The target was a restriction endonuclease from Bacteroidetes bacterium 4572_128, possibly just one domain of it: MEKKSYIFSEISFKILNEIAYFDQVWSREIFKEWFNFQYEINEYDEKFLKELIKINEYRMDFYSELQLSLHFISPFLSRVGLNTKYFSSWFETKLQGIINGYKLKGNLDFMLASGKLKPEIPYFFIQEFKKSAPIPKHPRGQLFAQMAVAIENNKINKIRGAYNIGRFWFFVVLEKIGVSKYQYHESKAFDSLDIEHLKQIFIILKSVKHKYCKL

The starting binder was a nanobody of 124 residues: QVQLQESGGGLVQAGGSLRLSCAASGRTSSLKTMGWFRQAPGKEREFVAAIWLEIGLTYDADSVKGRFAISRDNAKNTVYLQMNSLKPEDTAVYYCAAARQWSEDFDPEDFDYWGQGTQVTVSS

Predicted structure:
Amino acid sequence: MEKKSYIFSEISFKILNEIAYFDQVWSREIFKEWFNFQYEINEYDEKFLKELIKINEYRMDFYSELQLSLHFISPFLSRVGLNTKYFSSWFETKLQGIINGYKLKGNLDFMLASGKLKPEIPYFFIQEFKKSAPIPKHPRGQLFAQMAVAIENNKINKIRGAYNIGRFWFFVVLEKIGVSKYQYHESKAFDSLDIEHLKQIFIILKSVKHKYCKL
Amino acid sequence: QVQLQESGGGLVQAGGSLRLSCAASGRTSSLKTMGWFRQAPGKEREFVAAIWLEIGLTYDADSVKGRFAISRDNAKNTVYLQMNSLKPEDTAVYYCAAARQWSEDFDPEDFDYWGQGTQVTVSS
């Protein structure tokens, strides 16, 4: 029986909890394997990251979403190197699916997925938000709905993602624990204008690339 | 396991200012959001302002935008509400509230802990 339809950008946490059961896990143990990836950032990448901060640090809090993406996030993701012959970075990609009888659809900001002409198997999602909005358009509700659709469409039990609000990044894991039941895990904030944090984000994304982009 | 204590309420003339404080004690490391709600006689409790404790991002209700500002002191787990250009319609009991999750809707149901409230009265 089909219920109401939602566009991802309208999904608040209230609507998310109408759609399915979402429970927060307070422990951050799930991030230890992901974040403890052994990777040595070479001197050229470290220099790039420092300069990226230097160029953007005085204006980032005033960027529009497009400015944030073009001036900082896109150059950073490009340097991480998430585009390979086996999987790619996909932008503004349409996603849709059904959860608990609710039809969900909309565009994604960023997805790491297999496929050549269109994305096929999703591995990682990023949702971008500018800092200056008086009330942000549901960064977590939107992202978790997208991740839940990916879980159901691909019959998997776990998927990873991130969202940012301006300079701050949060990493998330969504796990299916039953029919229309999920639990989510959220990392601490990472400040992308702090060089040690930006290095950590870089390594975390390298971990995704090297460990979590396979079936 | 978290207690919230408001202070700083009182009587003030229209156009005046007040600063409310809310001190959190107990297991405050679990808190992600703190904020202020208010309730005038005969009206529903309404959102005033909130702060995402970890990153300092703030949000204000349209009715108080430009006049009120929420801020924090994470070392003491205290948040403040600076209220400027006060109007008689700002008269209410102001409640401090806290949540273990970020509240994206600022619905009172999203807040786990509440203070006892402090009266703010704005005379014409």
């Amino acid at each position: 029986m089909e219920k109401k339809s939602y566009i991802f950008s309208e999904i608040s946490f209230k609507i998310l909890n109408e759609i399915a059961y979402f429970d927060q896990v307070w422990s951050r143990e799930i991030f230890k394997e992901w974040f403890n990836f052994q990777y040595e950032i070479n001197e050229y990448d470290e220099k790039f990251l420092k300069e990226l901060i230097k160029i953007n640090e005085y204006r980032m809090d005033f960027y529009s979403e497009l400015q944030l993406s073009l001036h900082f996030i896109s150059p950073f993701l490009s340097r991480v190197g998430l585009n390979t012959k086996y999987f790619s970075s996909w932008f503004e990609t349409k996603l849709q699916g059904i959860i608990n009888g609710y039809k969900l659809k909309g565009n994604l900001d960023f997805m790491l997925a297999s496929g050549k002409l269109k994305p096929e198997i999703p591995y990682f999602f990023i949702q971008e938000f500018k800092k200056s909005a008086p009330i942000p358009k549901h960064p977590r509700g939107q992202l978790f709905a997208q991740m839940a659709v990916a879980i159901e469409n691909n019959k998997i039990n776990k998927i990873r993602g991130a969202y940012n609000i301006g300079r701050f990044w949060f990493f998330v894991v969504l796990e299916k624990i039953g029919v229309s039941k999920y639990q989510y895990h959220e990392s601490k904030a990472f400040d992308s204008l702090d060089i040690e944090h930006l290095k950590q984000i870089f390594i975390i994304l390298k971990s995704v690339k090297h460990k979590y982009c396979k079936l | 396991q978290v207690q919230l204590q408001e202070s700083g309420g009182g009587l003030v003339q229209a156009g005046g200012s007040l600063r409310l404080s809310c001190a959190a004690s107990g297991r405050t490391s679990s808190l992600k959001t703190m904020g202020w709600f208010r309730q005038a006689p005969g009206k529903e409790r309404e959102f005033v302002a909130a702060i995402w404790l970890e990153i300092g991002l703030t949000y204000d209700a349209d009715s108080v935008k430009g006049r009120f500002a929420i801020s924090r002191d994470n070392a003491k787990n205290t948040v403040y509400l600076q209220m400027n250009s006060l109007k008689p319609e700002d008269t209410a009991v102001y409640y401090c509230a806290a949540a273990r999750q970020w509240s994206e809707d600022f619905d009172p149901e999203d807040f786990d802990y509440w203070g006892q409230g402090t009266q703010v009265t704005v005379s014409s």

Numbering runs sequentially along each chain and follows no antibody scheme. At the site, the binder's CDR2 loop lay against a hydrophobic strand surface formed by target I165, F168 and F170. Its CDR3 reached the target's loop at I135 to H138 and the adjoining helical residues P139 and R140. All structures were predicted, and every binding outcome was computed from them rather than measured.

Each design was made from the best one so far, called the parent sequence. All mutations were in the binder.

## Design 1: E104->K

Binder E104, in CDR3, rested against target H138, P139 and R140 and hydrogen bonded to the R140 backbone. Consider E104->K, which tended to worsen predicted binding.

The variant could not be placed reliably, so its contacts were unknown. Reversing a charge beside target R140 may have been unfavorable in this arrangement. The mutation was dropped.

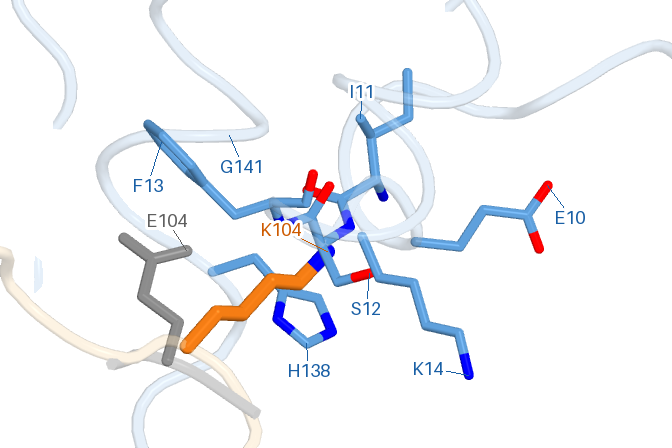
E104->K laid onto the parent's pose, with the old side chain gray, the new one orange, and target residues including F13, K14 and H138 blue. Throughout, dashed lines are the polar contacts of just the one model drawn; some don't hold up in repeat predictions, and the text doesn't count them.

## Design 2: K32->Y

Binder K32, in CDR1, sat near another positive residue, target R28. K32->Y left the binder's predicted hold on the target about as it was.

The tyrosine leaned on target R140. Elsewhere, binder D110 gained a salt bridge to target K14, while binder E104 met target S12 but lost its P139 contact and its bond to the R140 backbone. These gains and losses may have cancelled, and the parent sequence stood.

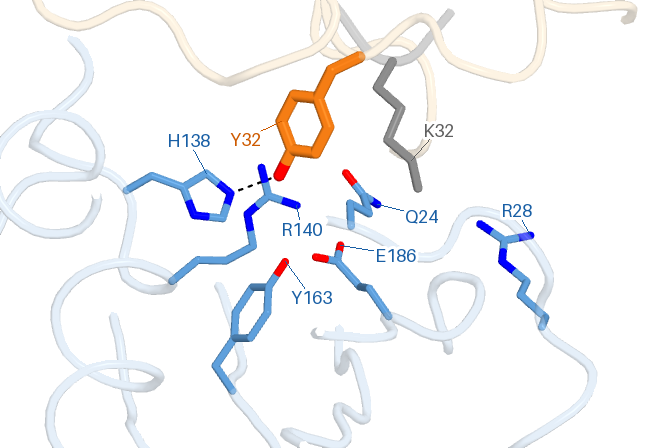
K32->Y among target Q24, R28, R140, Y163 and E186.

## Design 3: W102->Q

Binder W102, in CDR3, made a backbone hydrogen bond to target R140. Next to the parent sequence, the W102->Q variant was predicted to bind about equally well.

The glutamine lay against R140. That such a different side chain was tolerated suggested the indole ring contributed little in this pose. Tryptophan was retained.

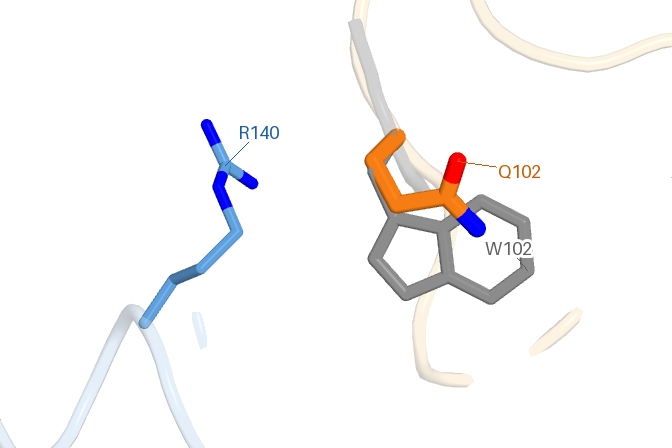
W102->Q beside target R140.

## Design 4: W52->Y and L57->Y

In CDR2, binder W52 covered target I165 and F170, and binder L57 touched target K131. Following W52->Y and L57->Y, the binder was predicted to bind more strongly, and both mutations entered the parent sequence.

The pose shifted. Y52 met target A133, P134 and I135 and hydrogen bonded to the I135 backbone. Y57 kept the K131 contact, added target I165 and F168, and bonded to the I165 backbone. Binder K32 formed a salt bridge with target E186, binder Y59 traded target P136 for A133, and binder E104 moved its hydrogen bond from target R140 to H138.

Tyrosine can both cover hydrophobic surface and bond to exposed backbone, which plausibly suited this patch, though neither mutation could be credited alone.

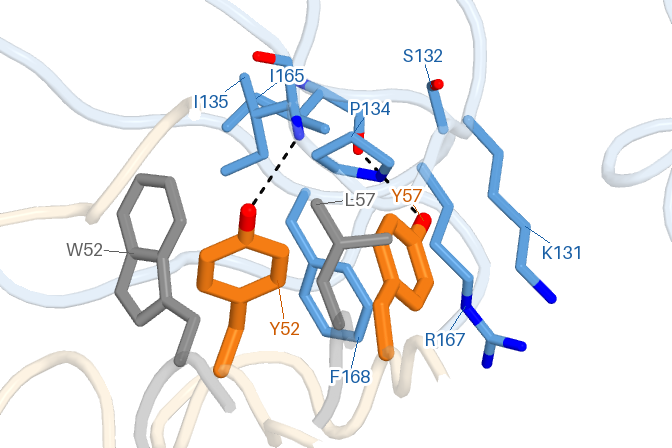
W52->Y and L57->Y with target K131, P134, I135, I165 and F168.

## Design 5: I55->R and R100->K

Binder I55, in CDR2, nestled against target I165, F168 and F170, while binder R100, in CDR3, only grazed target R140. According to the structural model, I55->R with R100->K greatly decreased binding.

No dependable pose emerged. Placing a charge on the hydrophobic patch was the likelier cause, although the two mutations were not separated. Neither was kept.

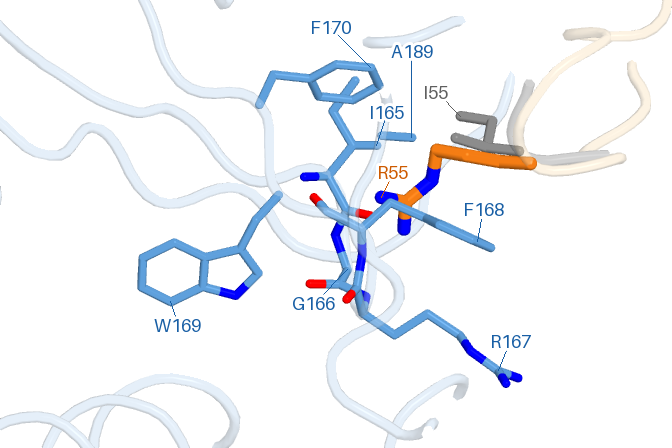
I55->R laid onto the parent's pose, near target I165, F168, F170 and A189.

## Design 6: Y57->D and D107->F

Binder Y57 contacted target K131, I165 and F168 and bonded to the I165 backbone, whereas binder D107, in CDR3, had no lasting partner. The prediction for Y57->D with D107->F was a probable impairment, and a large one.

The binder's placement became uncertain. A short, charged aspartate probably could not replace the ring's packing, but the new phenylalanine may also have mattered. Both were discarded.

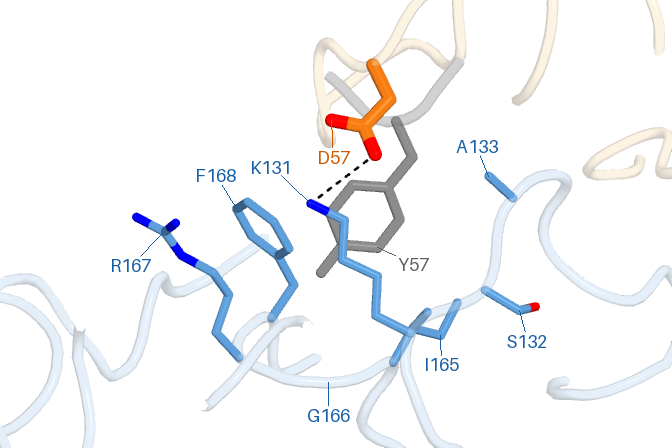
Y57->D near target K131, I165, R167 and F168.

## Design 7: I55->V and Y57->N

Binder I55 and Y57 shared target I165 and F168, with the former also reaching F170 and the latter K131. Consider I55->V with Y57->N, which made predicted binding far worse.

There was no trustworthy pose to inspect. Both side chains became smaller, so thinner coverage of the hydrophobic patch was a reasonable explanation. The parent sequence was unchanged.

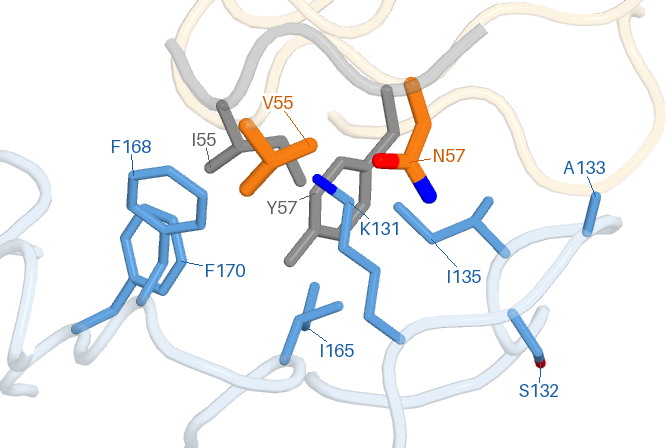
I55->V and Y57->N with target K131, I165, F168 and F170.

## Design 8: K32->Y and S103->A

Binder K32 now had its salt bridge to target E186, and binder S103, in CDR3, made no consistent contact. K32->Y with S103->A left the predicted hold tighter than that of the parent sequence, and both were carried forward.

Y32 hydrogen bonded to target Q24, R140 and E186 and packed against the last two. A103 found no regular partner, so the contacts pointed to the tyrosine, although an effect of alanine on loop shape remained possible. K32->Y had made little difference in design 2, and the intervening shift in pose may have brought this polar cluster within reach.

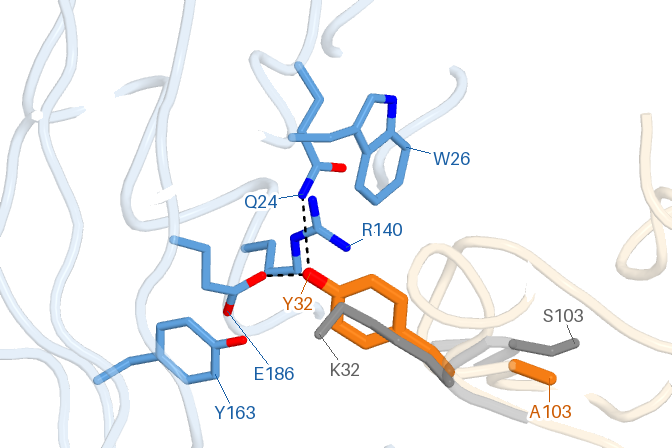
K32->Y and S103->A with target Q24, W26, R140, Y163 and E186.

## Design 9: S30->N and Y59->K

Binder S30, in CDR1, touched target W26, and binder Y59, in CDR2, lay on target A133 and P134. Next to the parent sequence, the variant with S30->N and Y59->K was predicted to bind far worse.

N30 still met W26, but K59 had no stable contact, and binder Q101 lost its hydrogen bond to target R140. Removing a ring from the target loop seemed the likelier cause, though it was not tested alone. Neither mutation was retained.

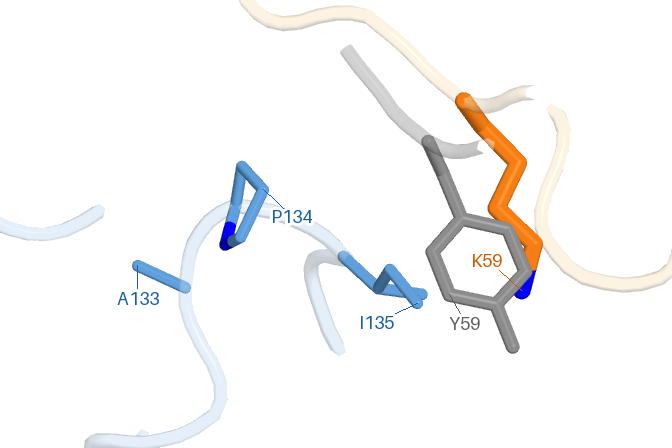
Y59->K beside target A133, P134 and I135.

## Design 10: Y32->W and F106->M

Binder Y32 bonded to target Q24, R140 and E186, while binder F106, in CDR3, just brushed target P134. Following Y32->W and F106->M, the binder was expected to bind much more weakly.

W32 lay against target F170 instead, and M106 had no steady partner. Binder R100 gained contact with target W26, but the hydrogen bonds from binder Q101 to target R140 and from binder W102 to target Y163 disappeared. The bulkier indole probably fitted the polar cluster poorly, although methionine's share was unknown. The pair was set aside.

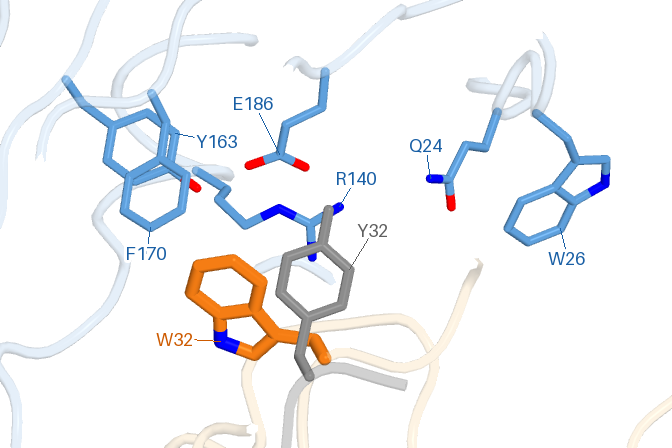
Y32->W among target Q24, R140, F170 and E186.

## Design 11: Y52->H and E109->S

Binder Y52 rested on target I135, and binder E109, in CDR3, made marginal contact with target K14. According to the structural model, Y52->H with E109->S sharply decreased binding.

H52 only skimmed target I165 and F170, while S109 stayed at the edge of K14. Binder Q101 lost its bond to target R140, and binder W102 lost both its bond to target Y163 and its packing on F170. The smaller ring may have braced the interface less well, but the mutations were not separated. Both were dropped.

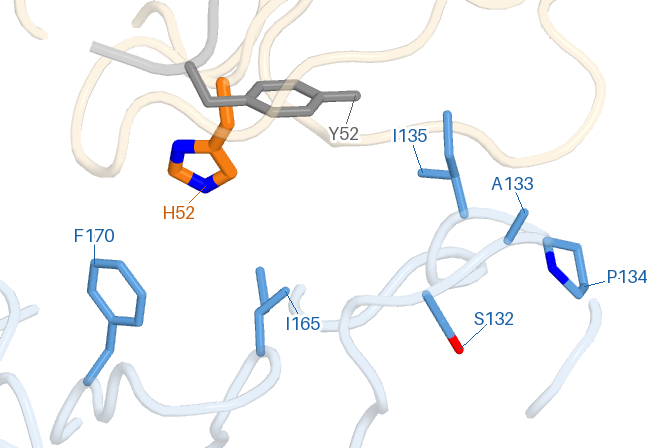
Y52->H with target P134, I135, I165 and F170.

## Design 12: Y32->F

Y32->F removed just the hydroxyl from the binder residue that bonded to target Q24, R140 and E186. The computed verdict was a probable impairment, by a wide margin.

F32 still lay against R140 but made none of those hydrogen bonds. Binder Q101 and W102 also lost their bonds to target R140 and Y163, while binder Y59 gained contact with target I135. The hydroxyl therefore appeared to support a wider polar network, and tyrosine stayed.

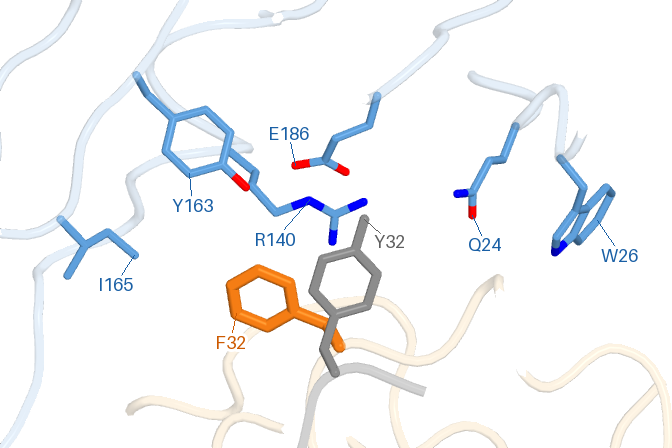
Y32->F among target Q24, R140, Y163 and E186.

## Design 13: Y32->Q

Besides its hydrogen bonds, binder Y32 packed against target R140 and E186. Y32->Q left the modelled hold on the target far looser than the parent's.

Q32 made no persistent contact. Glutamine can form hydrogen bonds, but it probably lacked the reach and rigidity to place them here. It was not adopted.

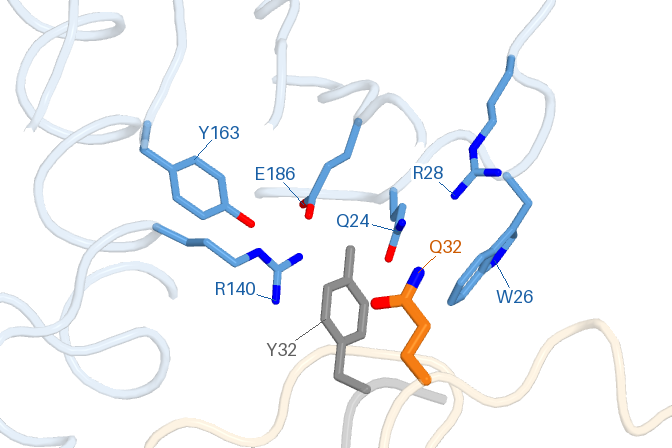
Y32->Q with target Q24, R28, R140 and E186.

## Design 14: Y32->F and Y52->V

Binder Y32 engaged target Q24, R140 and E186, and binder Y52 contacted target I135. Next to the parent sequence, the variant carrying Y32->F and Y52->V bound far worse in the prediction.

Its pose was unresolved. Y32->F had already caused a large loss alone, so this design said little about valine at position 52. The parent sequence stood.

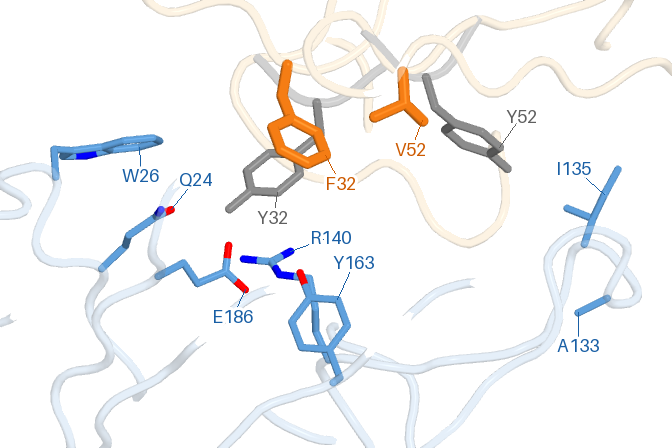
Y32->F and Y52->V with target Q24, I135, R140 and E186.

## Design 15: Y57->L

Binder Y57 lay across target K131, I165 and F168. Following Y57->L, which restored the starting residue, the binder was predicted to bind much more weakly.

No reliable placement was found. This single change supported a role for Y57 itself, and suggested that hydrophobicity was insufficient without tyrosine's longer ring or its hydroxyl. Tyrosine was kept.

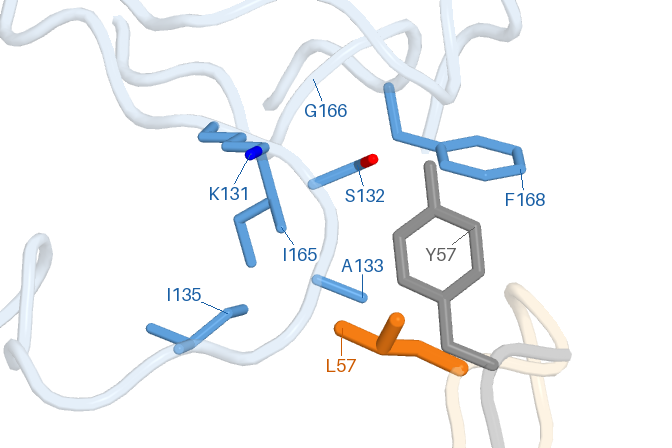
Y57->L near target K131, I165 and F168.

## Design 16: E104->K

Binder E104 now touched target H138 and hydrogen bonded to it. According to the structural model, E104->K increased binding, and it was carried forward.

K104 lay along target I135, K137 and H138, and binder W102 gained contact with target P139. The same mutation had fared worse in design 1, when position 104 sat against target R140. In the shifted pose, lysine's long carbon chain could apparently pack along the loop. Charge attraction was an unlikely explanation, since none of its partners was acidic.

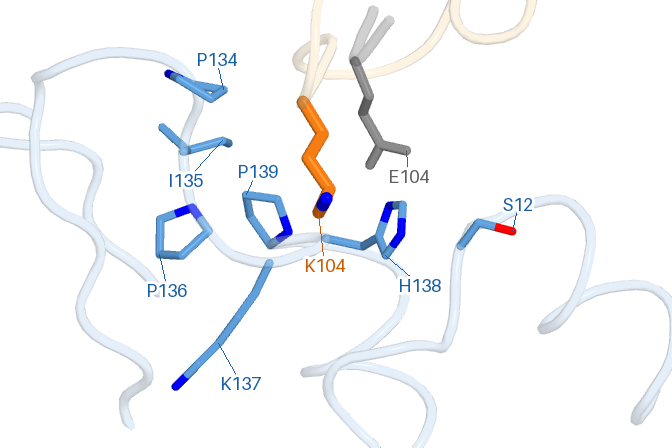
E104->K with target I135, K137, H138 and P139.

## The resulting binder

Design 16 was the best overall. It carried K32->Y, W52->Y, L57->Y, S103->A and E104->K, and was predicted to bind far better than the start, with moderate confidence in the modelled interface.

Its sequence was: QVQLQESGGGLVQAGGSLRLSCAASGRTSSLYTMGWFRQAPGKEREFVAAIYLEIGYTYDADSVKGRFAISRDNAKNTVYLQMNSLKPEDTAVYYCAAARQWAKDFDPEDFDYWGQGTQVTVSS

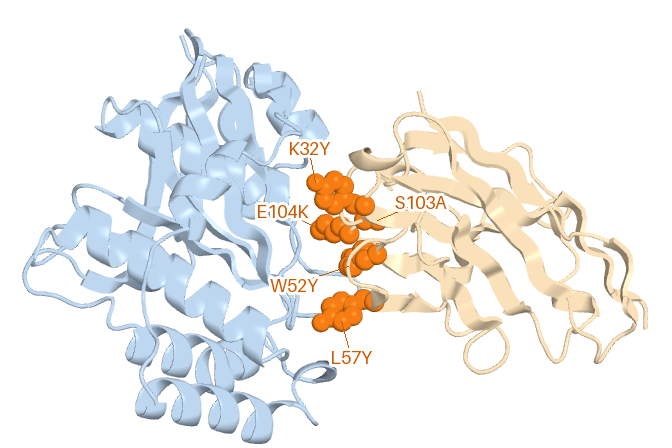
The whole final complex, with the target pale blue, the binder pale orange and side chains that differ from the start as orange spheres.

## What this target wants

The predictions favored tyrosine at binder position 32, packing against and hydrogen bonding to target R140 and E186. Phenylalanine and glutamine each fared far worse, suggesting that both ring and hydroxyl were needed. On the target's I165, F168 and F170 patch, they favored hydrophobic binder I55 alongside Y57, which in the final model also bonded to the target's R167 backbone. Binder Y52 and Y59 were preferred near the target's K131 to I135 loop, although the evidence for positions 52, 55 and 59 came only from paired mutations.

In the final CDR3, binder Q101 and the R100 backbone bonded to target R140. Binder W102 spanned target P139, R140, Y163, I165 and F170, so its early tolerance of glutamine may no longer apply. Lysine at binder position 104 was favored only in the later background, where it could lie along the target loop, a reason to revisit discarded mutations after a pose shifts.

The predictions disfavored designs that put charged or smaller side chains on the hydrophobic patch, replaced the CDR2 tyrosines, or removed the hydroxyl at binder position 32.